# Refining an antibody Fv against a putative pre-16S rRNA nuclease

The target is a putative pre-16S rRNA nuclease from *Edwardsiella ictaluri*. The site spans strands, a short loop and neighboring helices, mixing nonpolar patches with charged side chains. Structures and outcomes alike are computed, with every judgment of binding drawn from a modelled interface rather than a measurement.

Target sequence: MNPRTILAFDFGTRSIGCAIGQELTGSARPLQSFKANDGVPDWQQIEKVLREWQPDLVVVGLPLNMDGSEQPLTQQARKFANRLHGRFGVQIALQDERLSTVEARAHLFAGGGYRALEKGRVDAASAALILESWFENQYR

Starting Fv: VH: EVQLVQSGAEVKKPGSSVKVSCKASGYTFTRNDIHWVRQAPGQGLEWIGEIDTNVIFIKYNQKFKDRATLTVDKSTSTAYMELSSLRSEDTAVYYCARDDIPTLLKYLDVWGQGTLVTVSS VL: DIQMTQSPSSVSASVGDRVTITCKASQSIKDVLAWYQQKPGKSPKLLIYKGNTLHSGVPSRFSDSGSGTDFTLTISSLQPEDFATYFCQQMISLPLTFGGGTKVEIK

Structure prediction before any mutation:
């Protein structure tokens, strides 16, 4: 079996959501969120998740403005991705969350029947949606 | 000994709702998704949806998204499926099943015994 | 949705016979498919997954082959306990979909 196991993060300055998925099925499952202080998580907790799942690739959501321009949060997400690579040697991909991602997310909500996200776990669920959008972009 | 034990058979009138329970034992409930699948008499299997039991993250078959509601109670290791606006064609055996987390694939390795729901006037 | 078409819908066979069941997907599901066995009045049981992996406790007389869109379940020497209905299932895309079933009956 050649399909990859892929971990995804939904970056935020106060909280970072995490999800895991299998490339073969194009489906993701939320795992947890990590508390962050100005975008900096407890890296030991990140390392534990990486050891447990040993992903072949790590996807980080890229929060662009709708016109494609970057914002301060975009740069912090890129910094987080660079730190993942630098600290743990993981391969990184970035997932644009804008127009093509907006279209893919709308399709997933309408076509996949997603609903009833539990408050307090939104970040992990959001990471799962980011990862499923990334799968859609790879196989369209 | 991994088990999924479902609530008993129900007879319902059209337009009403049914809520089927699925109690898990013998494994850590929050580590596997629970799927719901139905089988009309003499027919094949139809997937209703799945729920992540740790973070409430639900995927529905589009056919059921407006009528089905999947929930869990982690304190009792129990999953629930509610189907509203029942019609005679909803008469079926309803199964819960878990998938196999280590592979991250959606094959169903343990099934509940099934719950017959009969919808008749 | 990916449609799964099984054939035949039923087969009459004797103990010791070789039985083959086919499952065809409406589009490629690569080499990943699951097979289930269901006896009357019982829930389905997982037989084979990942195209060739037998689930725990499943006898070696069960095997499958195929990839892409065409898959075959084979029972090399039918036993009395094998009279049941068999279903295939794809998991490449949602909704998960099953074949219509193949009933294996005693001749």
């Amino acid at each position: 079996m050649n399909p990859r196991t892929i971990l995804a993060f939904d970056f935020g300055t106060r909280s970072i959501g995490c999800a895991i998925g299998q490339e073969l099925t194009g489906s993701a499952r939320p795992l947890q969120s990590f508390k962050a202080n100005d975008g900096v998580p407890d890296w030991q907790q990140i390392e534990k998740v990486l050891r447990e799942w040993q992903p072949d690739l790590v996807v980080v959501g890229l929060p662009l403005n709708m016109d494609g321009s970057e914002q301060p949060l975009t740069q912090q997400a890129r910094k987080f991705a660079n730190r993942l690579h630098g600290r743990f040697g993981v391969q990184i991909a970035l997932q644009d969350e804008r127009l093509s991602t907006v279209e893919a997310r709308a399709h997933l909500f309408a076509g996949g029947g997603y609903r009833a996200l539990e408050k307090g776990r939104v970040d992990a669920a959001s990471a799962a949606l980011i990862l499923e959008s990334w799968f859609e972009n790879q196989y369209r | 000994e991994v088990q999924l034990v479902q609530s008993g058979a129900e007879v319902k009138k059209p337009g009403s709702s049914v809520k089927v329970s699925c109690k898990a034992s013998g494994y850590t409930f929050t580590r596997n998704d629970i799927h719901w699948v139905r089988q009309a008499p003499g027919q094949g299997l139809e997937w209703i949806g799945e729920i992540d039991t740790n973070v409430i993250f639900i995927k529905y078959n589009q056919k059921f998204k407006d009528r089905a509601t999947l929930t869990v109670d982690k304190s009792t290791s129990t999953a629930y499926m509610e189907l509203s606006s029942l019609r005679s064609e909803d008469t079926a055996v309803y199964y819960c099943a878990r998938d196999d987390i280590p592979t991250l694939l959606k094959y169903l390795d343990v099934w509940g015994q099934g719950t017959l729901v009969t919808v008749s006037s | 949705d990916i449609q799964m078409t099984q054939s035949p819908s039923s087969v009459s066979a004797s103990v010791g016979d070789r039985v083959t069941i086919t499952c065809k997907a409406s589009q490629s599901i690569k080499d990943v498919l699951a097979w289930y066995q269901q006896k009357p009045g019982k829930s389905p049981k997982l037989l084979i997954y990942k195209g060739n992996t037998l689930h725990s406790g499943v006898p070696s007389r069960f095997s499958d082959s195929g990839s892409g869109t065409d898959f075959t379940l084979t029972i090399s020497s039918l036993q009395p306990e094998d009279f049941a209905t068999y279903f295939c299932q794809q998991m490449i895309s949602l909704p998960l979909t099953f074949g219509g079933g193949t009933k294996v009956e005693i001749k």

Binder residues carry the prefix H: (heavy chain) or L: (light chain), and target residues carry none. Numbering is sequential along each chain.

In the starting model, CDR-H2 lies over P30, with H:F57 also covering A125, A128 and L129. Salt bridges join H:D33 to R29 and H:K59 to E132. H:L104 of CDR-H3 rests against I20, Q22 and W53, while the light chain gathers around L24. This design is the current lead until a round improves on it.

## Round 1: H:K106→R + L:I92→F

Together, the arginine and phenylalanine are predicted to destabilize the complex. L:I92 lies against L24, whereas the larger phenylalanine meets T25; H:R106 only grazes S27, as the lysine does. The pose shifts, bringing new contacts with R115 and R121 but pulling H:F57 off A128 and L129. Lost nonpolar packing may be the cost, and the pair is dropped.

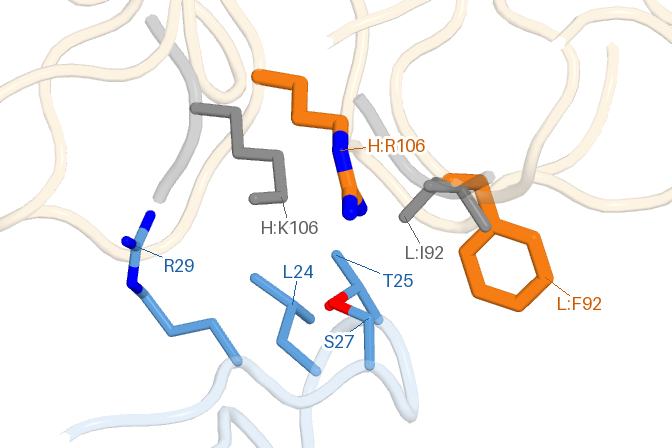
L:I92→F and H:K106→R with L24, T25, S27 and R29, showing old side chains in gray, new ones in orange and target residues in blue. These views use one predicted model apiece and draw its polar contacts as dashes; the text follows the consensus of the predictions, so the two can differ.

## Round 2: H:N54→D

With aspartate at H:54, the Fv is predicted to bind more weakly. This CDR-H2 residue keeps its backbone hydrogen bond to R121 and adds a salt bridge. However, the binder moves, and H:V55 leaves P30 and R121 while H:F57 leaves A128. The charge pair apparently fails to repay the disturbed packing, so asparagine stays.

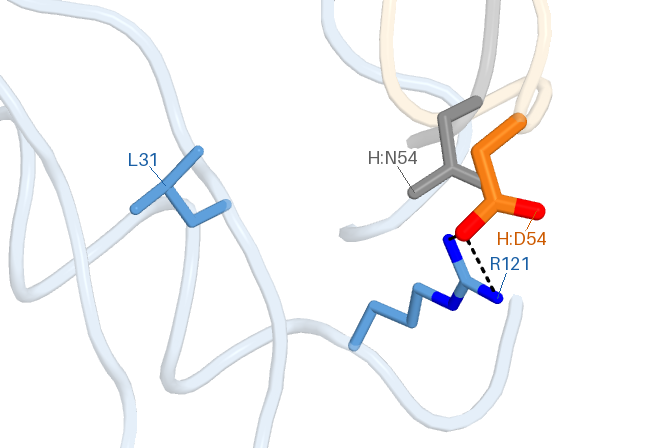
H:N54→D beside target residues L31 and R121.

## Round 3: H:D99→W

Tryptophan at H:99 leaves predicted binding about the same. Its ring lies against R29, which the aspartate scarcely reaches. In the shifted pose, H:V55 gains A124 and A125, but H:F57 loses L129 and L:V32 loses L24. Gains and losses seem to cancel, and the current lead stands.

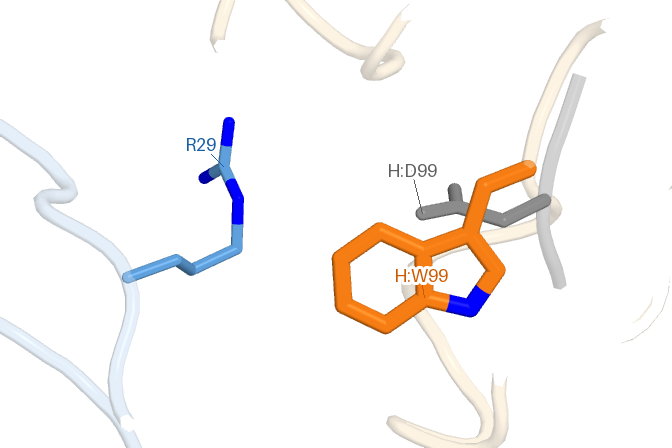
H:D99→W beside target residue R29.

## Round 4: H:N54→Y + H:F57→V

These two CDR-H2 replacements are predicted to destabilize the complex severely. No reliable pose emerges, so new contacts cannot be assigned. Valine is probably too small to span the patch that H:F57 covers, and tyrosine may crowd the region near R121, but their effects cannot be separated. Neither is kept.

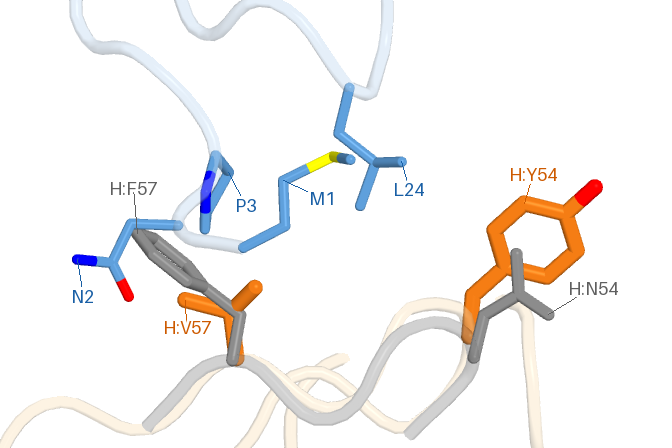
H:F57→V and H:N54→Y with M1, N2, P3 and L24, the old binder overlaid on the new pose.

## Round 5: H:D33→H + H:V55→E + L:V32→K

This triple variant is predicted to bind far more weakly and is discarded. Its placement is uncertain, leaving only the old contacts to reason from. It removes the acid paired with R29 and puts charges where valines meet P30 and L24, any of which could be costly.

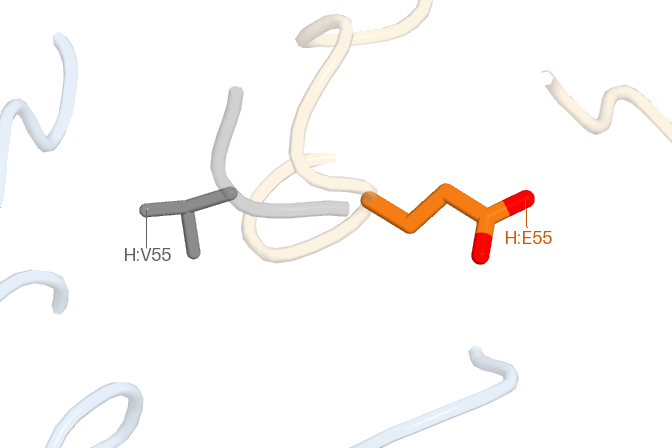
H:V55→E with the old binder overlaid on the new pose and no target residue near enough to draw.

## Round 6: H:I56→P

Proline at H:56 is predicted to stabilize the complex. The isoleucine has no consistent target partner, whereas proline settles against A116. Its ring also restricts the backbone, which may hold CDR-H2 in a suitable shape. Although H:K59 loses its hydrogen bond to the A28 backbone, this variant becomes the current lead.

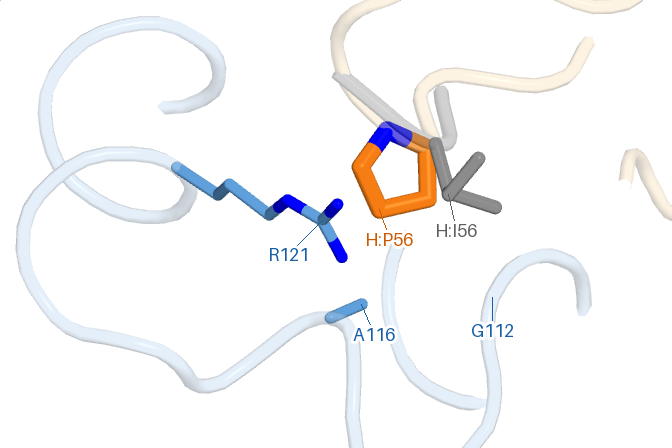
H:I56→P with G112, A116 and R121, the old binder overlaid on the new pose.

## Round 7: H:N54→K + H:P102→K

With two added lysines, the Fv is predicted to bind more tightly. In the current lead H:N54 merely brushes L31 and R121, and its replacement brushes only L31. Neither residue at H:102 makes a lasting target contact. The contacts do not explain the gain, and both lysines are carried forward alongside H:P56.

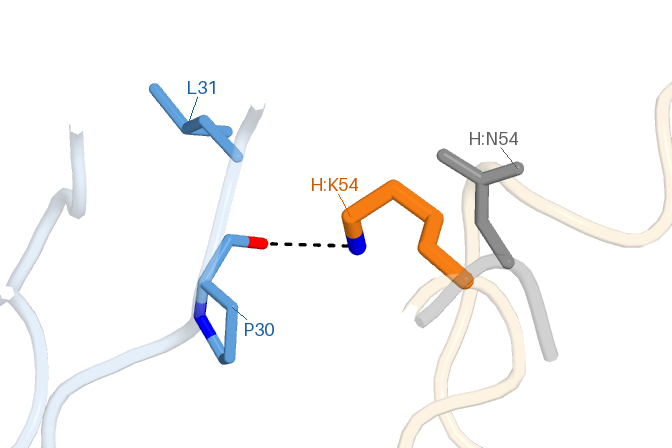
H:N54→K beside target residues P30 and L31.

## Round 8: H:K54→F + H:P56→W + H:D100→E

Two aromatic rings and a longer acid are predicted to destabilize the complex. H:F54 lies against L31 and Q32 and makes a backbone hydrogen bond to R121. H:W56 presses on G111 and G112, where proline makes only glancing contacts nearby. Meanwhile, H:E100 gives up a faint contact with R29, and H:D52 loses P30. The added bulk may distort CDR-H2 despite the new packing, and the current lead is retained.

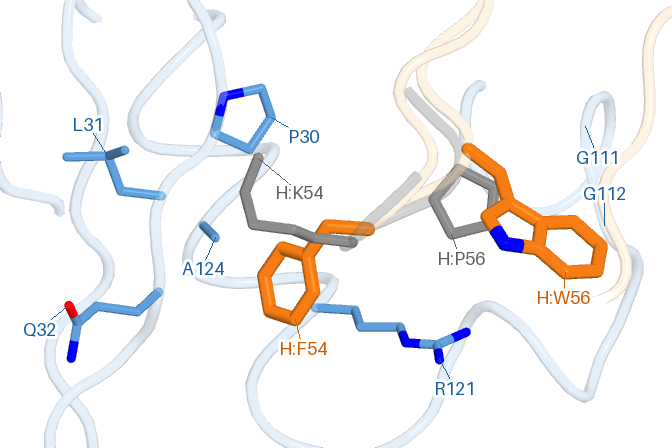
H:P56→W and H:K54→F amid target residues including L31, Q32, G111, G112 and R121.

## Round 9: H:D52→Q + H:F57→Y

The variant with glutamine and tyrosine is predicted to bind more weakly. Both retain contact with P30 and add hydrogen bonds, H:Q52 to the P30 backbone and H:Y57 to E132. Yet the ring loses H107 and A125, H:L104 loses G21, and L:V32 loses L24. Polar groups must shed water to pair, so the new bonds may return too little to cover these losses. The pair is set aside.

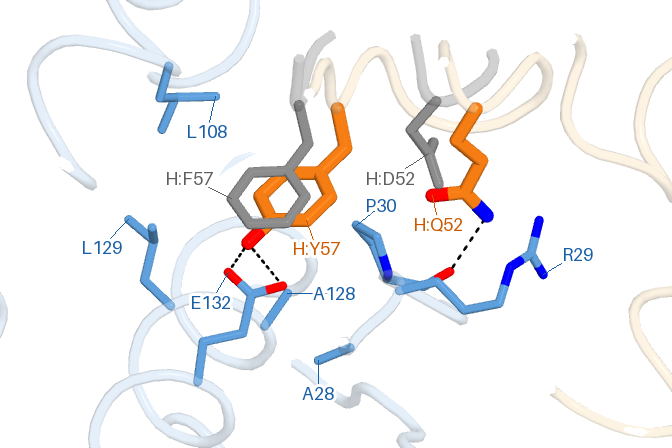
H:F57→Y and H:D52→Q amid target residues including R29, P30, A128, L129 and E132.

## Round 10: H:D52→N + H:K54→N + H:Y107→A

Predicted stability is essentially unchanged by these three replacements. The asparagines exchange packing on P30 and a light touch on L31 for hydrogen bonds to those residues' backbones, plausibly an even trade. Neither tyrosine nor alanine at H:107 steadily engages the target. None of the three is adopted.

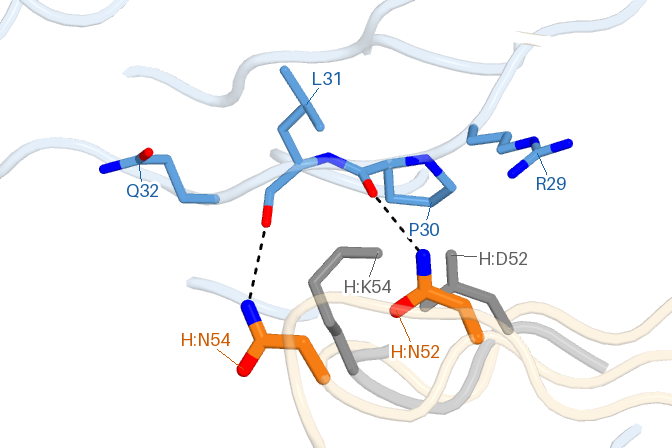
H:K54→N and H:D52→N with R29, P30, L31 and Q32.

## Round 11: H:K54→L + H:D99→Q + H:L105→H

This combination is predicted to destabilize the complex greatly, and it yields no trustworthy pose. In the current lead, H:D99 forms a salt bridge with R29, H:L105 rests on Q22 and L24, and H:K54 skims L31. Neutralizing the acid and making H:105 more polar could both undermine CDR-H3, though no single cause is isolated. The current lead stays.

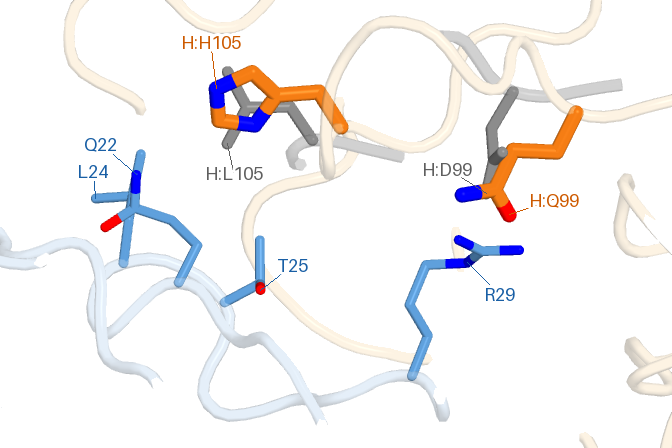
H:L105→H and H:D99→Q with Q22, L24, T25 and R29.

## Round 12: H:K106→R + L:V32→L

With these conservative replacements, the Fv is predicted to bind about as tightly as before. Arginine turns a marginal contact with S27 into a hydrogen bond, and leucine covers L24 as valine does. Elsewhere, H:P56 picks up A116 and L117 while H:V55 loses R121. The changes appear to balance, and the pair is not adopted in this round.

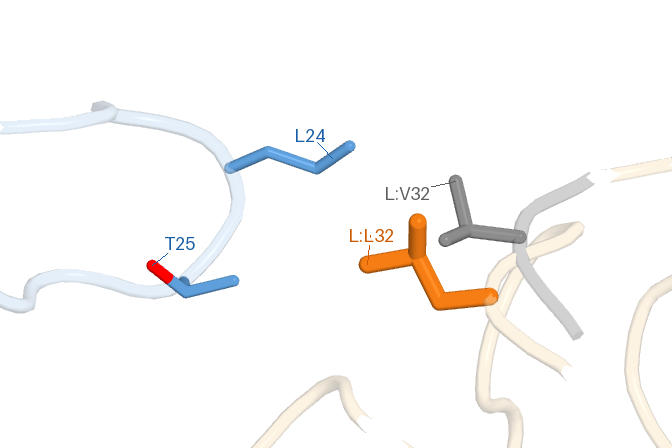
L:V32→L beside target residues L24 and T25.

## Round 13: H:V55→G

Glycine at H:55 is predicted to destabilize the complex. A backbone hydrogen bond to R121 takes the place of valine's packing against P30 and R121. H:D52 also leaves P30 to pair with R121, and H:K54 comes close to that arginine's like charge. Uncovering P30 and loosening the loop are likely penalties, so valine remains.

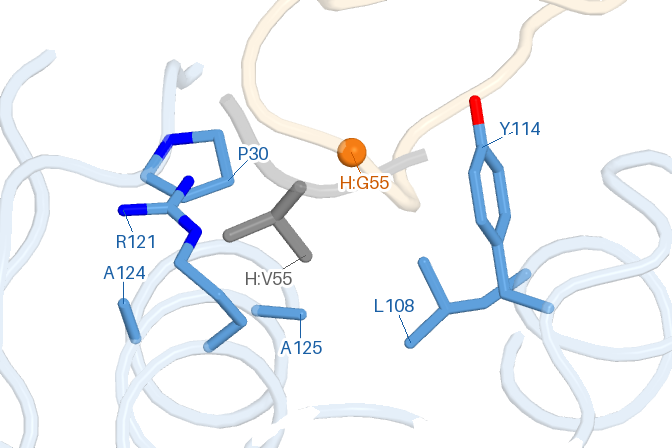
H:V55→G amid target residues including P30, R121, A124 and A125.

## Round 14: H:D33→N + H:K106→R + L:V32→L

Carrying these three replacements, the Fv is predicted to bind more tightly and becomes the current lead. As in round 12, H:R106 gains a hydrogen bond to S27 and L:L32 maintains contact with L24. Because that pair alone is neutral, the comparison points to H:D33→N as the deciding change in this background. Both aspartate and asparagine only graze R29, so the contacts leave the reason open.

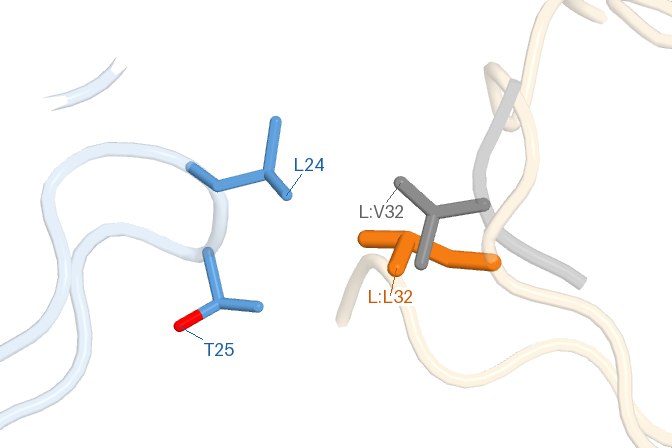
L:V32→L with L24 and T25 of the target loop.

## The resulting design

The round 14 variant is the best overall and is predicted to bind far more tightly than the starting Fv. It carries H:D33→N + H:N54→K + H:I56→P + H:P102→K + H:K106→R + L:V32→L.

Final Fv: VH: EVQLVQSGAEVKKPGSSVKVSCKASGYTFTRNNIHWVRQAPGQGLEWIGEIDTKVPFIKYNQKFKDRATLTVDKSTSTAYMELSSLRSEDTAVYYCARDDIKTLLRYLDVWGQGTLVTVSS VL: DIQMTQSPSSVSASVGDRVTITCKASQSIKDLLAWYQQKPGKSPKLLIYKGNTLHSGVPSRFSDSGSGTDFTLTISSLQPEDFATYFCQQMISLPLTFGGGTKVEIK

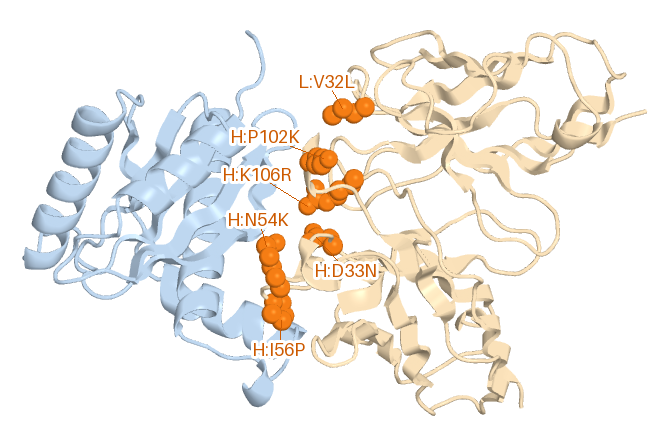
The whole final complex, with the target pale blue, the binder pale orange and side chains that differ from the start as orange spheres.

## What this target wants from a binder

The predictions favor nonpolar cover in three places. In CDR-H2, H:V55 and H:F57 join H:D52 over P30, with the phenyl ring reaching A128 and L129 and the compact H:P56 meeting R121. In CDR-H3, the aliphatic H:I101 and H:L104 rest on W53, the leucine also spanning I20 to Q22. On the light chain, L:K30 and a valine or leucine at L:32 flank L24.

Around these patches, the favored design offers an acid at H:99 for R29, a base at H:59 for E132 and a hydrogen bond donor at H:106 for S27. The models also prefer asparagine at H:33 in this setting, and lysines at H:54 and H:102 as a pair, without a clear structural reason.

The predictions argue against stripping the side chain from H:55 or placing aspartate at H:54. Less directly, because the evidence comes from combinations, they discourage replacing H:F57, adding large aromatics at H:54, H:56 or L:92, and making H:55, H:105 or L:32 polar. Above all, they favor preserving existing packing over trading it for a new hydrogen bond or salt bridge.